# Side chains at a minibinder interface with an FCD domain protein

The target is an FCD domain-containing protein from Streptomycetaceae: MRATLESAAAKLAAERRTEKDLKQLDALLLRREEAWESGEAESFVTADATFHLAVVGASHNEVMTAMYADLGELLRDALRADVGAELTPGAHMDHTRLVDAIRTGDTEAAAREAASYPFQCRPGRPGIGIG

The starting design is a 71-residue minibinder: MARLRRLMKETRKLIKEVREEDPEKLRKSFEAYLKELEFISDDEAEIKEAELNLEVIISFLREIKEAKDNN

Folding the sequences together gives this model.
């Protein structure tokens, strides 16, 4: 469900992204990594959500962007539940492949990478995950 | 245009079937978008974009419905 939205948006992002979008995505990847290294779960949840919203924004599709933003608190709540009291290694998925696919315009790789992140939050209970 | 109208009908049906109090804001946003599409131009690019948007919305709504049906 979220994977469907993020996959569709990532595919469009690979086609429609600007150089400004790429600079933003690179900066947000760095912020996301800094938040992970800080050990602060809320900082990571916020940075992760901000990164994924920027990916959807690079699609330049207002409907998908609004839809993803409206899901925002639900997605953050789901990530908080998966992260819990500690930052688990599963929550720290490498997102550079997604940005690389968008940068190179590889629409199928971008869709594939975007779909892979939500399913690694918790075994046995696949569903809504952030990132 | 005919394909867009079919997607709009499917979206309306799914909105009614998944009538979920949470997330009510998202349901209202989908209904507002459908009203907007009633006045869409015959521009091929606009129609294609609307079709893509509705396909994503339909997939989302179907997953919500399936999750509720399994509970």
């Amino acid at each position: 469900m979220r994977a469907t939205l993020e996959s569709a948006a990532a595919k469009l992002a690979a086609e429609r992204r600007t150089e400004k979008d790429l600079k933003q995505l690179d900066a947000l990847l760095l912020r996301r990594e800094e938040a992970w290294e800080s050990g602060e779960a809320e900082s990571f949840v916020t940075a992760d959500a901000t990164f994924h919203l920027a990916v959807v924004g690079a699609s330049h599709n207002e409907v998908m962007t609004a839809m993803y933003a409206d899901l925002g608190e639900l997605l953050r709540d789901a990530l908080r539940a998966d992260v819990g009291a500690e930052l688990t290694p599963g929550a720290h998925m490498d997102h550079t492949r997604l940005v690389d696919a968008i940068r190179t315009g590889d629409t199928e790789a971008a869709a594939r990478e975007a779909a892979s992140y939500p399913f690694q939050c918790r075994p046995g209970r696949p569903g809504i995950g952030i990132g | 245009m005919a394909r867009l109208r079919r997607l709009m009908k499917e979206t309306r049906k799914l909105i009614k079937e998944v009538r979920e109090e949470d997330p009510e804001k998202l349901r209202k946003s989908f209904e507002a978008y459908l009203k907007e599409l009633e006045f869409i131009s015959d521009d091929e690019a606009e129609i294609k974009e609307a079709e893509l948007n509705l396909e994503v919305i339909i997939s989302f709504l179907r997953e919500i419905k399936e999750a509720k049906d399994n509970n």

The target site is largely helical, with a nonpolar surface formed by Leu5, Leu12, Val63, Met64, Met67 and Leu71. Its polar groups include Arg16, Asp70 and the loop residue Asn61, while Met1 and Thr4 lie at the start of the chain. The binder meets this surface with its second and third helices.

All structures and binding effects described here are computed, and none has been measured. Each step mutates the parent, meaning the best binder so far, and is compared with it.

## Step 1: Phe30, Glu46 and Phe60

Consider Phe30 to Trp, Glu46 to Val and Phe60 to Ile. Relative to the parent, predicted affinity is raised. Phe30 packs against target Met67, which Trp30 only grazes. Position 46 has no lasting target contact in either form. At position 60, the ring lies against target Met67 and Leu71, whereas the smaller isoleucine meets target Met1. The gain cannot be assigned to any one mutation, and all three pass into the new parent.

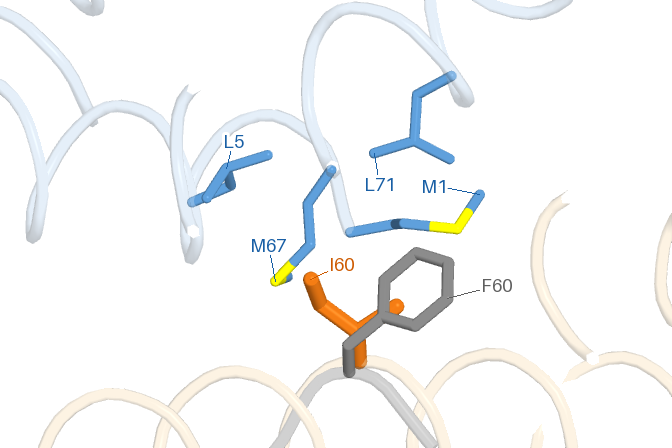
Phe60 to Ile, with the old side chain in gray, the new one in orange, and target Met1, Leu5, Met67 and Leu71 in blue. Only one of the repeated predictions is pictured each time, with dashes for its possible hydrogen bonds; only those that persist from model to model count as bonds in the text.

## Step 2: Asn53

For Asn53 to Asp, the predicted call is much worse. Asn53, on helix 3, hydrogen-bonds to target Asn61 and rests against target Val63; the mutant has no reliable modelled placement. Aspartate is similar in size, but it cannot donate a side-chain hydrogen bond and its charge is costly to bury. Either difference could explain the loss, and Asn53 stays.

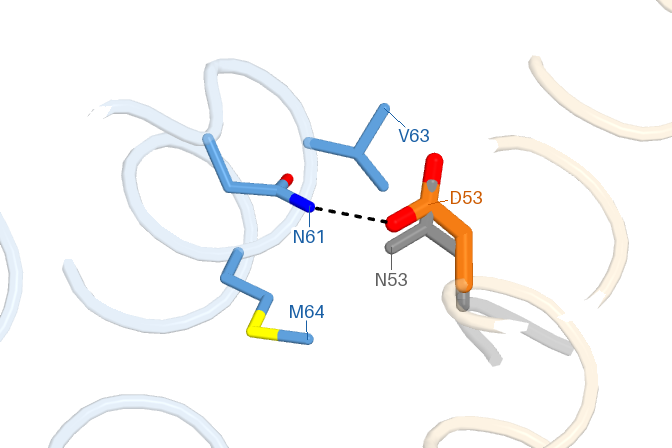
Asn53 to Asp, beside target Asn61, Val63 and Met64.

## Step 3: Leu26

If Leu26 to Val is engineered into helix 2, the target is predicted to find the binder an essentially unchanged partner. The shorter side chain loses leucine's contact with target Leu71, while binder Val56 picks up target Met67. These changes may offset each other, or the Leu71 contact may matter little. The parent is retained.

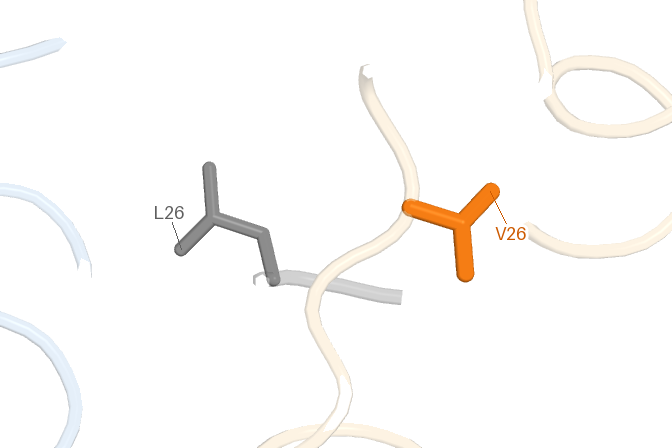
Leu26 to Val, with the old binder laid onto the new pose and no target residue near enough to draw.

## Step 4: Leu26, Val56 and Ile64

Leu26 to Ile, Val56 to Ile and Ile64 to Val, applied together, yield a looser predicted binder. Ile26 loses target Leu71, and Val64 keeps only a slight touch on target Met1, where isoleucine packs. Position 56 trades target Leu5 for Ala8 and Met64. Since step 3 tolerates losing Leu71, suspicion falls more on the helix 3 mutations, but neither is isolated. None is kept.

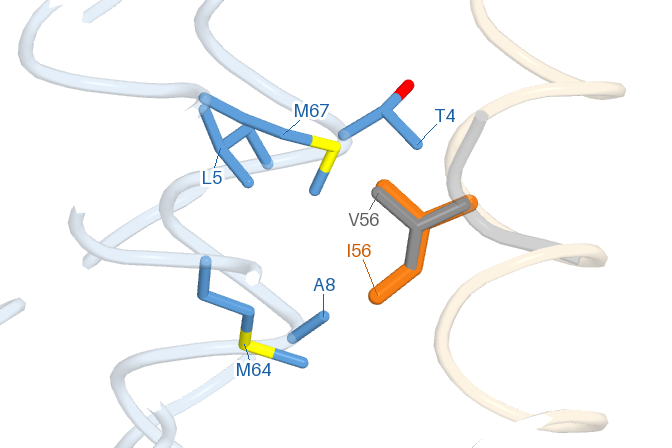
Val56 to Ile, among target Thr4, Leu5, Ala8, Met64 and Met67.

## Step 5: Leu26 and Glu63

Consider Leu26 to Asp with Glu63 to Ile. Predicted affinity falls below the parent's. Asp26 has no stable target contact. Glu63 packs against target Met1 and hydrogen-bonds to its backbone and to target Thr4; isoleucine's side chain cannot form such bonds and lies against target Arg2 instead.

The binder also shifts. Its Trp30 gains a hydrogen bond to target Asp70 and packing with Leu71, and its Val56 reaches target Met67, but its Ile60 and Ile64 leave target Met1. The new contacts apparently do not repay the losses, and the parent stands.

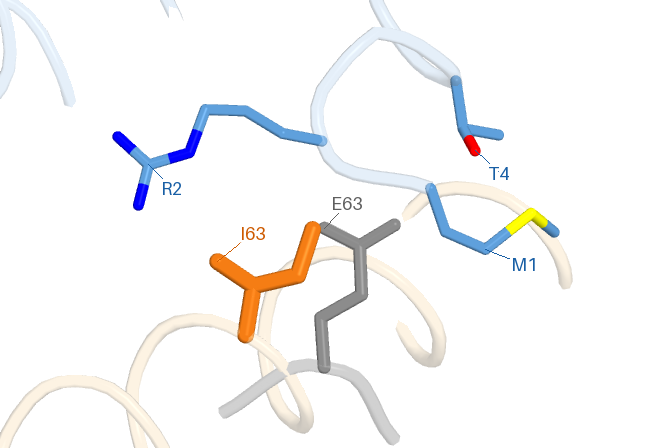
Glu63 to Ile, near target Met1, Arg2 and Thr4.

## Step 6: Glu49

For Glu49 to Phe, the prediction is much worse. Glu49, on helix 3, forms a salt bridge with target Arg16 and a hydrogen bond to target Asn61. A bulky nonpolar ring can replace neither, which probably explains why the mutant cannot be placed on the target with confidence. Glu49 stays.

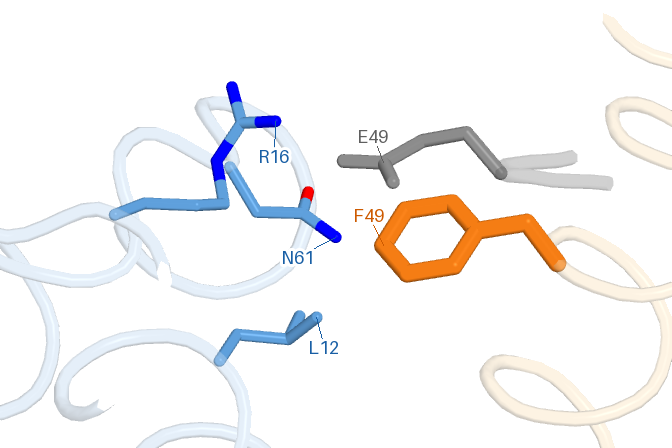
Glu49 to Phe, beside target Leu12, Arg16 and Asn61.

## Step 7: Leu26 and Glu63

If Leu26 to Pro and Glu63 to Lys are introduced, the target is expected to find the binder a looser partner. Pro26 loses target Leu71. Lys63 merely brushes target Thr4, giving up glutamate's hydrogen bonds to that residue and to target Met1. Lysine's ammonium group cannot accept hydrogen bonds as a carboxylate does, but either mutation could be responsible. Both are dropped.

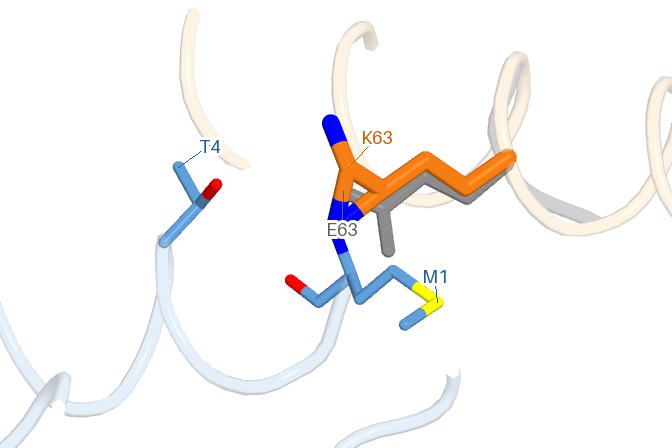
Glu63 to Lys, near target Met1 and Thr4, with the old binder laid onto the new pose.

## Step 8: Leu26

Leu26 to Pro, applied alone, yields a looser binder in the prediction. Packing against target Leu71 gives way to a faint contact with target Asp70. Valine also loses Leu71, without penalty, so a likelier cause is the proline backbone, which lacks an amide hydrogen and may distort helix 2. Proline could therefore account for step 7 without any effect from Lys63. Leu26 remains.

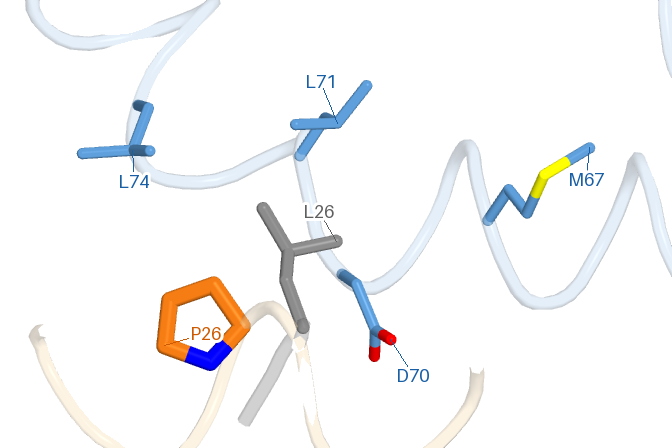
Leu26 to Pro, with target Met67, Asp70, Leu71 and Leu74.

## Step 9: Leu52 and Ile60

Consider Leu52 to Met with Ile60 to His. Predicted affinity is greatly lowered. In the parent, Leu52 sits against target Leu12 and Met64, and Ile60 against target Met1; the mutant has no dependable pose. Methionine is more flexible than leucine and histidine more polar than isoleucine, so either might disturb this nonpolar packing. Neither is adopted.

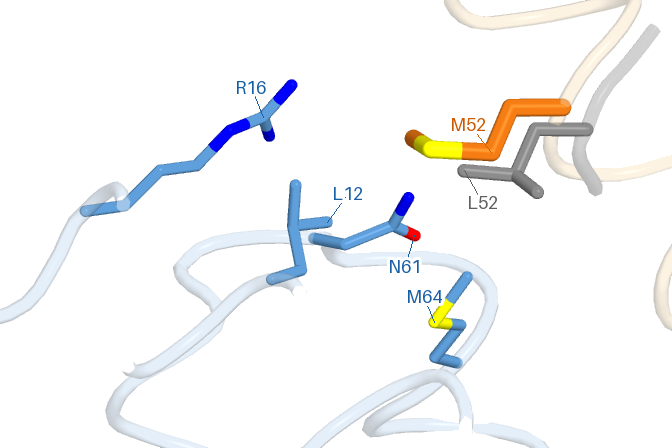
Leu52 to Met, among target Leu12, Arg16, Asn61 and Met64.

## Step 10: Ser29 and Ile64

For Ser29 to Gly with Ile64 to Met, the predicted call is better. Glycine gives up serine's hydrogen bond to target Asp70, while methionine packs against target Met1 as isoleucine does. Its longer, pliable chain may fit there more comfortably, but the contacts do not establish which mutation helps. The Asp70 bond appears dispensable here, and both mutations enter the parent.

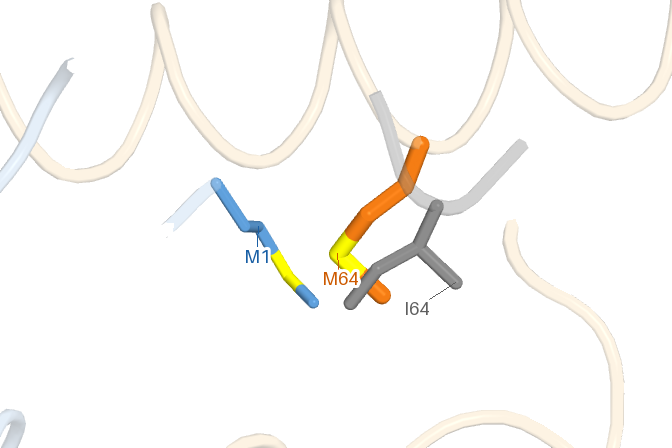
Ile64 to Met, next to target Met1.

## Step 11: Lys25 and Ile57

If Lys25 to Arg and Ile57 to Met are built in, the target is predicted to find the binder a looser partner. Position 25, on helix 2, still lies against target Asp70, and position 57, on helix 3, still meets target Met67. These unchanged partners leave the decline unexplained, and the parent is kept.

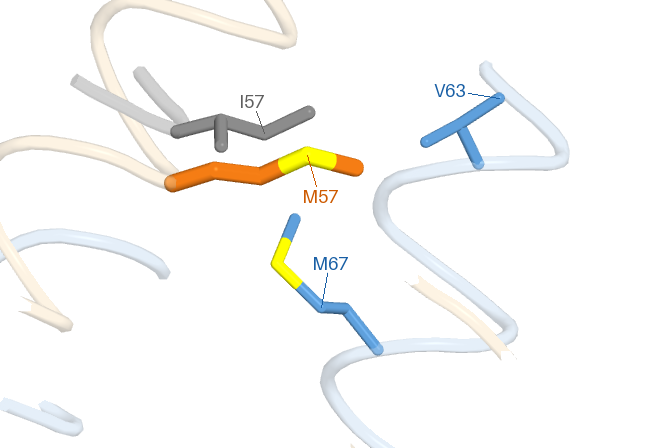
Ile57 to Met, beside target Val63 and Met67.

## Step 12: Asp22

Asp22 to Ile, applied to the parent, yields a tighter predicted binder. Neither side chain holds a contact with the target from this loop position, so the interface offers no direct explanation. Removing the charge or changing the loop's shape might act indirectly. Ile22 is carried forward.

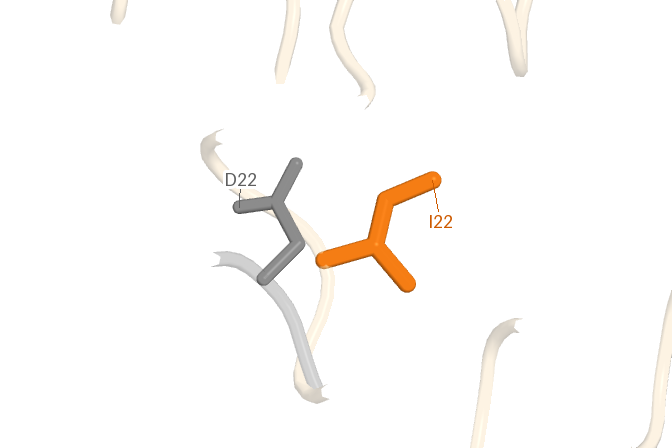
Asp22 to Ile, with no target residue within drawing range.

## Step 13: Ile57 and Glu63

Consider Ile57 to Gln with Glu63 to Ala. Relative to the parent, computed affinity is lowered. Gln57 still meets target Met67, now bringing a polar amide to a nonpolar neighbor. Ala63 packs against target Met1 but loses glutamate's hydrogen bonds to Met1 and Thr4. Either change is a plausible cost.

Elsewhere, binder Leu26 gains target Asp70, binder Val56 gains target Met67, and target Thr4 exchanges packing with binder Ile60 for a hydrogen bond with binder Ser59. The parent stands.

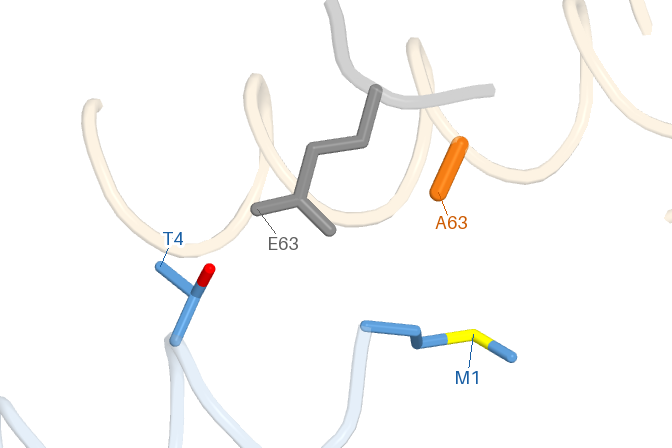
Glu63 to Ala, near target Met1 and Thr4.

## Step 14: Glu49 and Ile57

For Glu49 to Lys with Ile57 to Ala, the prediction is worse. Lys49 abandons target Arg16 and Asn61 and forms a salt bridge with target Glu62, while Ala57 scarcely reaches target Met67. The surrounding contacts rearrange as in step 13. The substitute salt bridge seems insufficient to cover the lost polar contacts and packing, so both mutations are discarded.

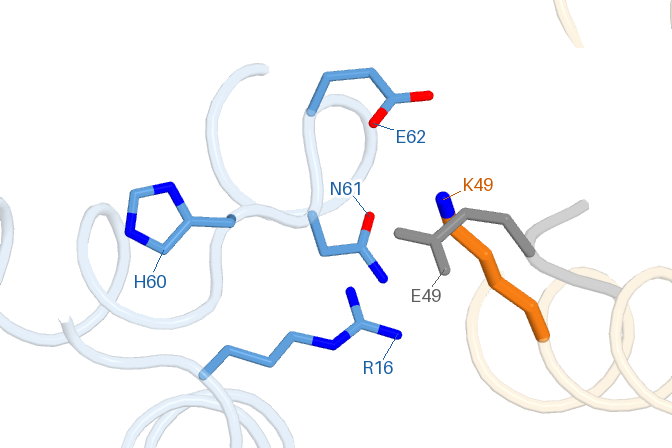
Glu49 to Lys, with target Arg16, His60, Asn61 and Glu62.

## Step 15: Ile60

If Ile60 to Phe is engineered in, restoring the starting residue, the target is expected to find the binder a looser partner. Isoleucine packs against target Met1 and Thr4, whereas the ring reaches target Met1, Leu5, Met67 and Leu71. Broader contact need not mean better fit, and the ring may crowd the interface. This suggests that Ile60 contributes in step 1, although the parent has since changed. Ile60 stays.

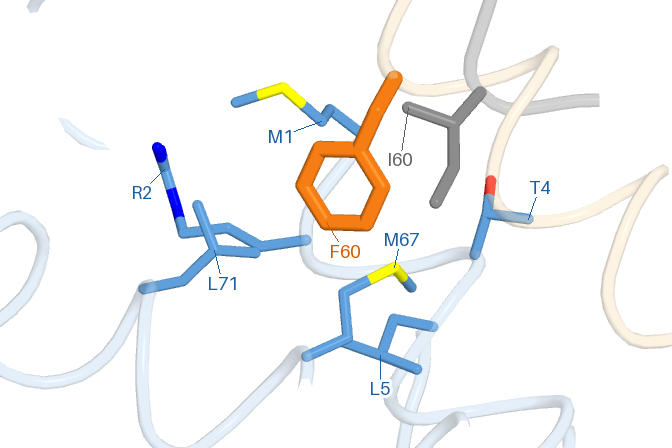
Ile60 to Phe, among target Met1, Arg2, Thr4, Leu5, Met67 and Leu71.

## Step 16: Tyr33, Glu49 and Ile57

Tyr33 to His, Glu49 to Ser and Ile57 to Met, applied together, yield a far looser predicted binder. His33, on helix 2, keeps tyrosine's contact with target Val63, and Met57 still meets target Met67. The short, neutral Ser49 loses the salt bridge to target Arg16 and only grazes target Asn61. Other contacts move as in step 13. Step 6 makes the loss of Glu49 a strong suspect, though the accompanying mutations may contribute. The parent is unchanged.

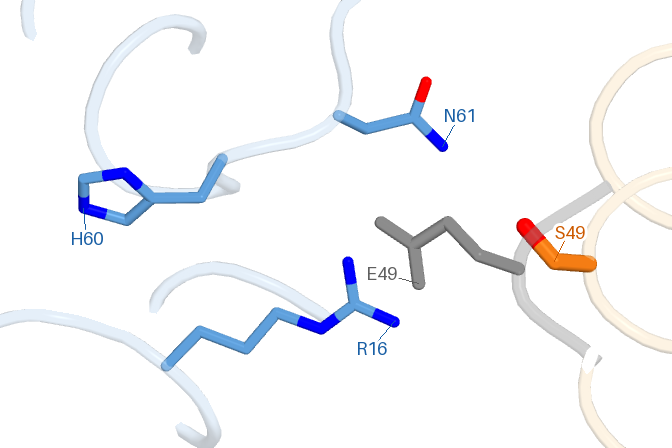
Glu49 to Ser, with target Arg16, His60 and Asn61.

## The resulting design

The best design overall comes from step 12: MARLRRLMKETRKLIKEVREEIPEKLRKGWEAYLKELEFISDDEAVIKEAELNLEVIISILREMKEAKDNN

It carries Asp22 to Ile, Ser29 to Gly, Phe30 to Trp, Glu46 to Val, Phe60 to Ile and Ile64 to Met. Its interface is modelled with confidence, and it is predicted to bind far better than the starting design.

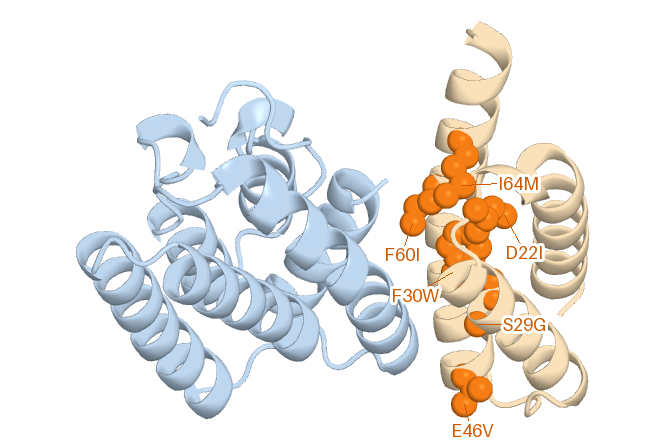
The final complex, with the target in pale blue, the binder in pale orange and the side chains that differ from the start as orange spheres.

## What this target wants

The predictions most clearly favor a polar anchor on binder helix 3: the carboxylate of Glu49 for target Arg16 and Asn61, and the neutral amide of Asn53 for target Asn61. Binder Glu63, hydrogen-bonding to the target's Met1 backbone and Thr4, also appears useful, though it is never mutated alone.

Along the same helix, the favored design uses aliphatic side chains: Leu52 against target Leu12 and Met64, Val56 against target Leu5 and Ala8, and Ile57 against target Met67. Binder Ile60 and Met64 cover target Met1. Among these, only the preference for isoleucine over phenylalanine at position 60 is tested in isolation.

On binder helix 2, Tyr33 covers target Val63, and Trp30 and Leu26 meet target Met67, with valine tolerated at position 26. Away from the contacts, the predictions prefer isoleucine to aspartate at binder position 22.

The predictions argue against replacing binder Glu49, and against aspartate at 53, proline at 26 or phenylalanine at 60. They favor preserving the polar anchor and fitting modestly sized nonpolar side chains beside it, since added contacts alone do not guarantee a better design.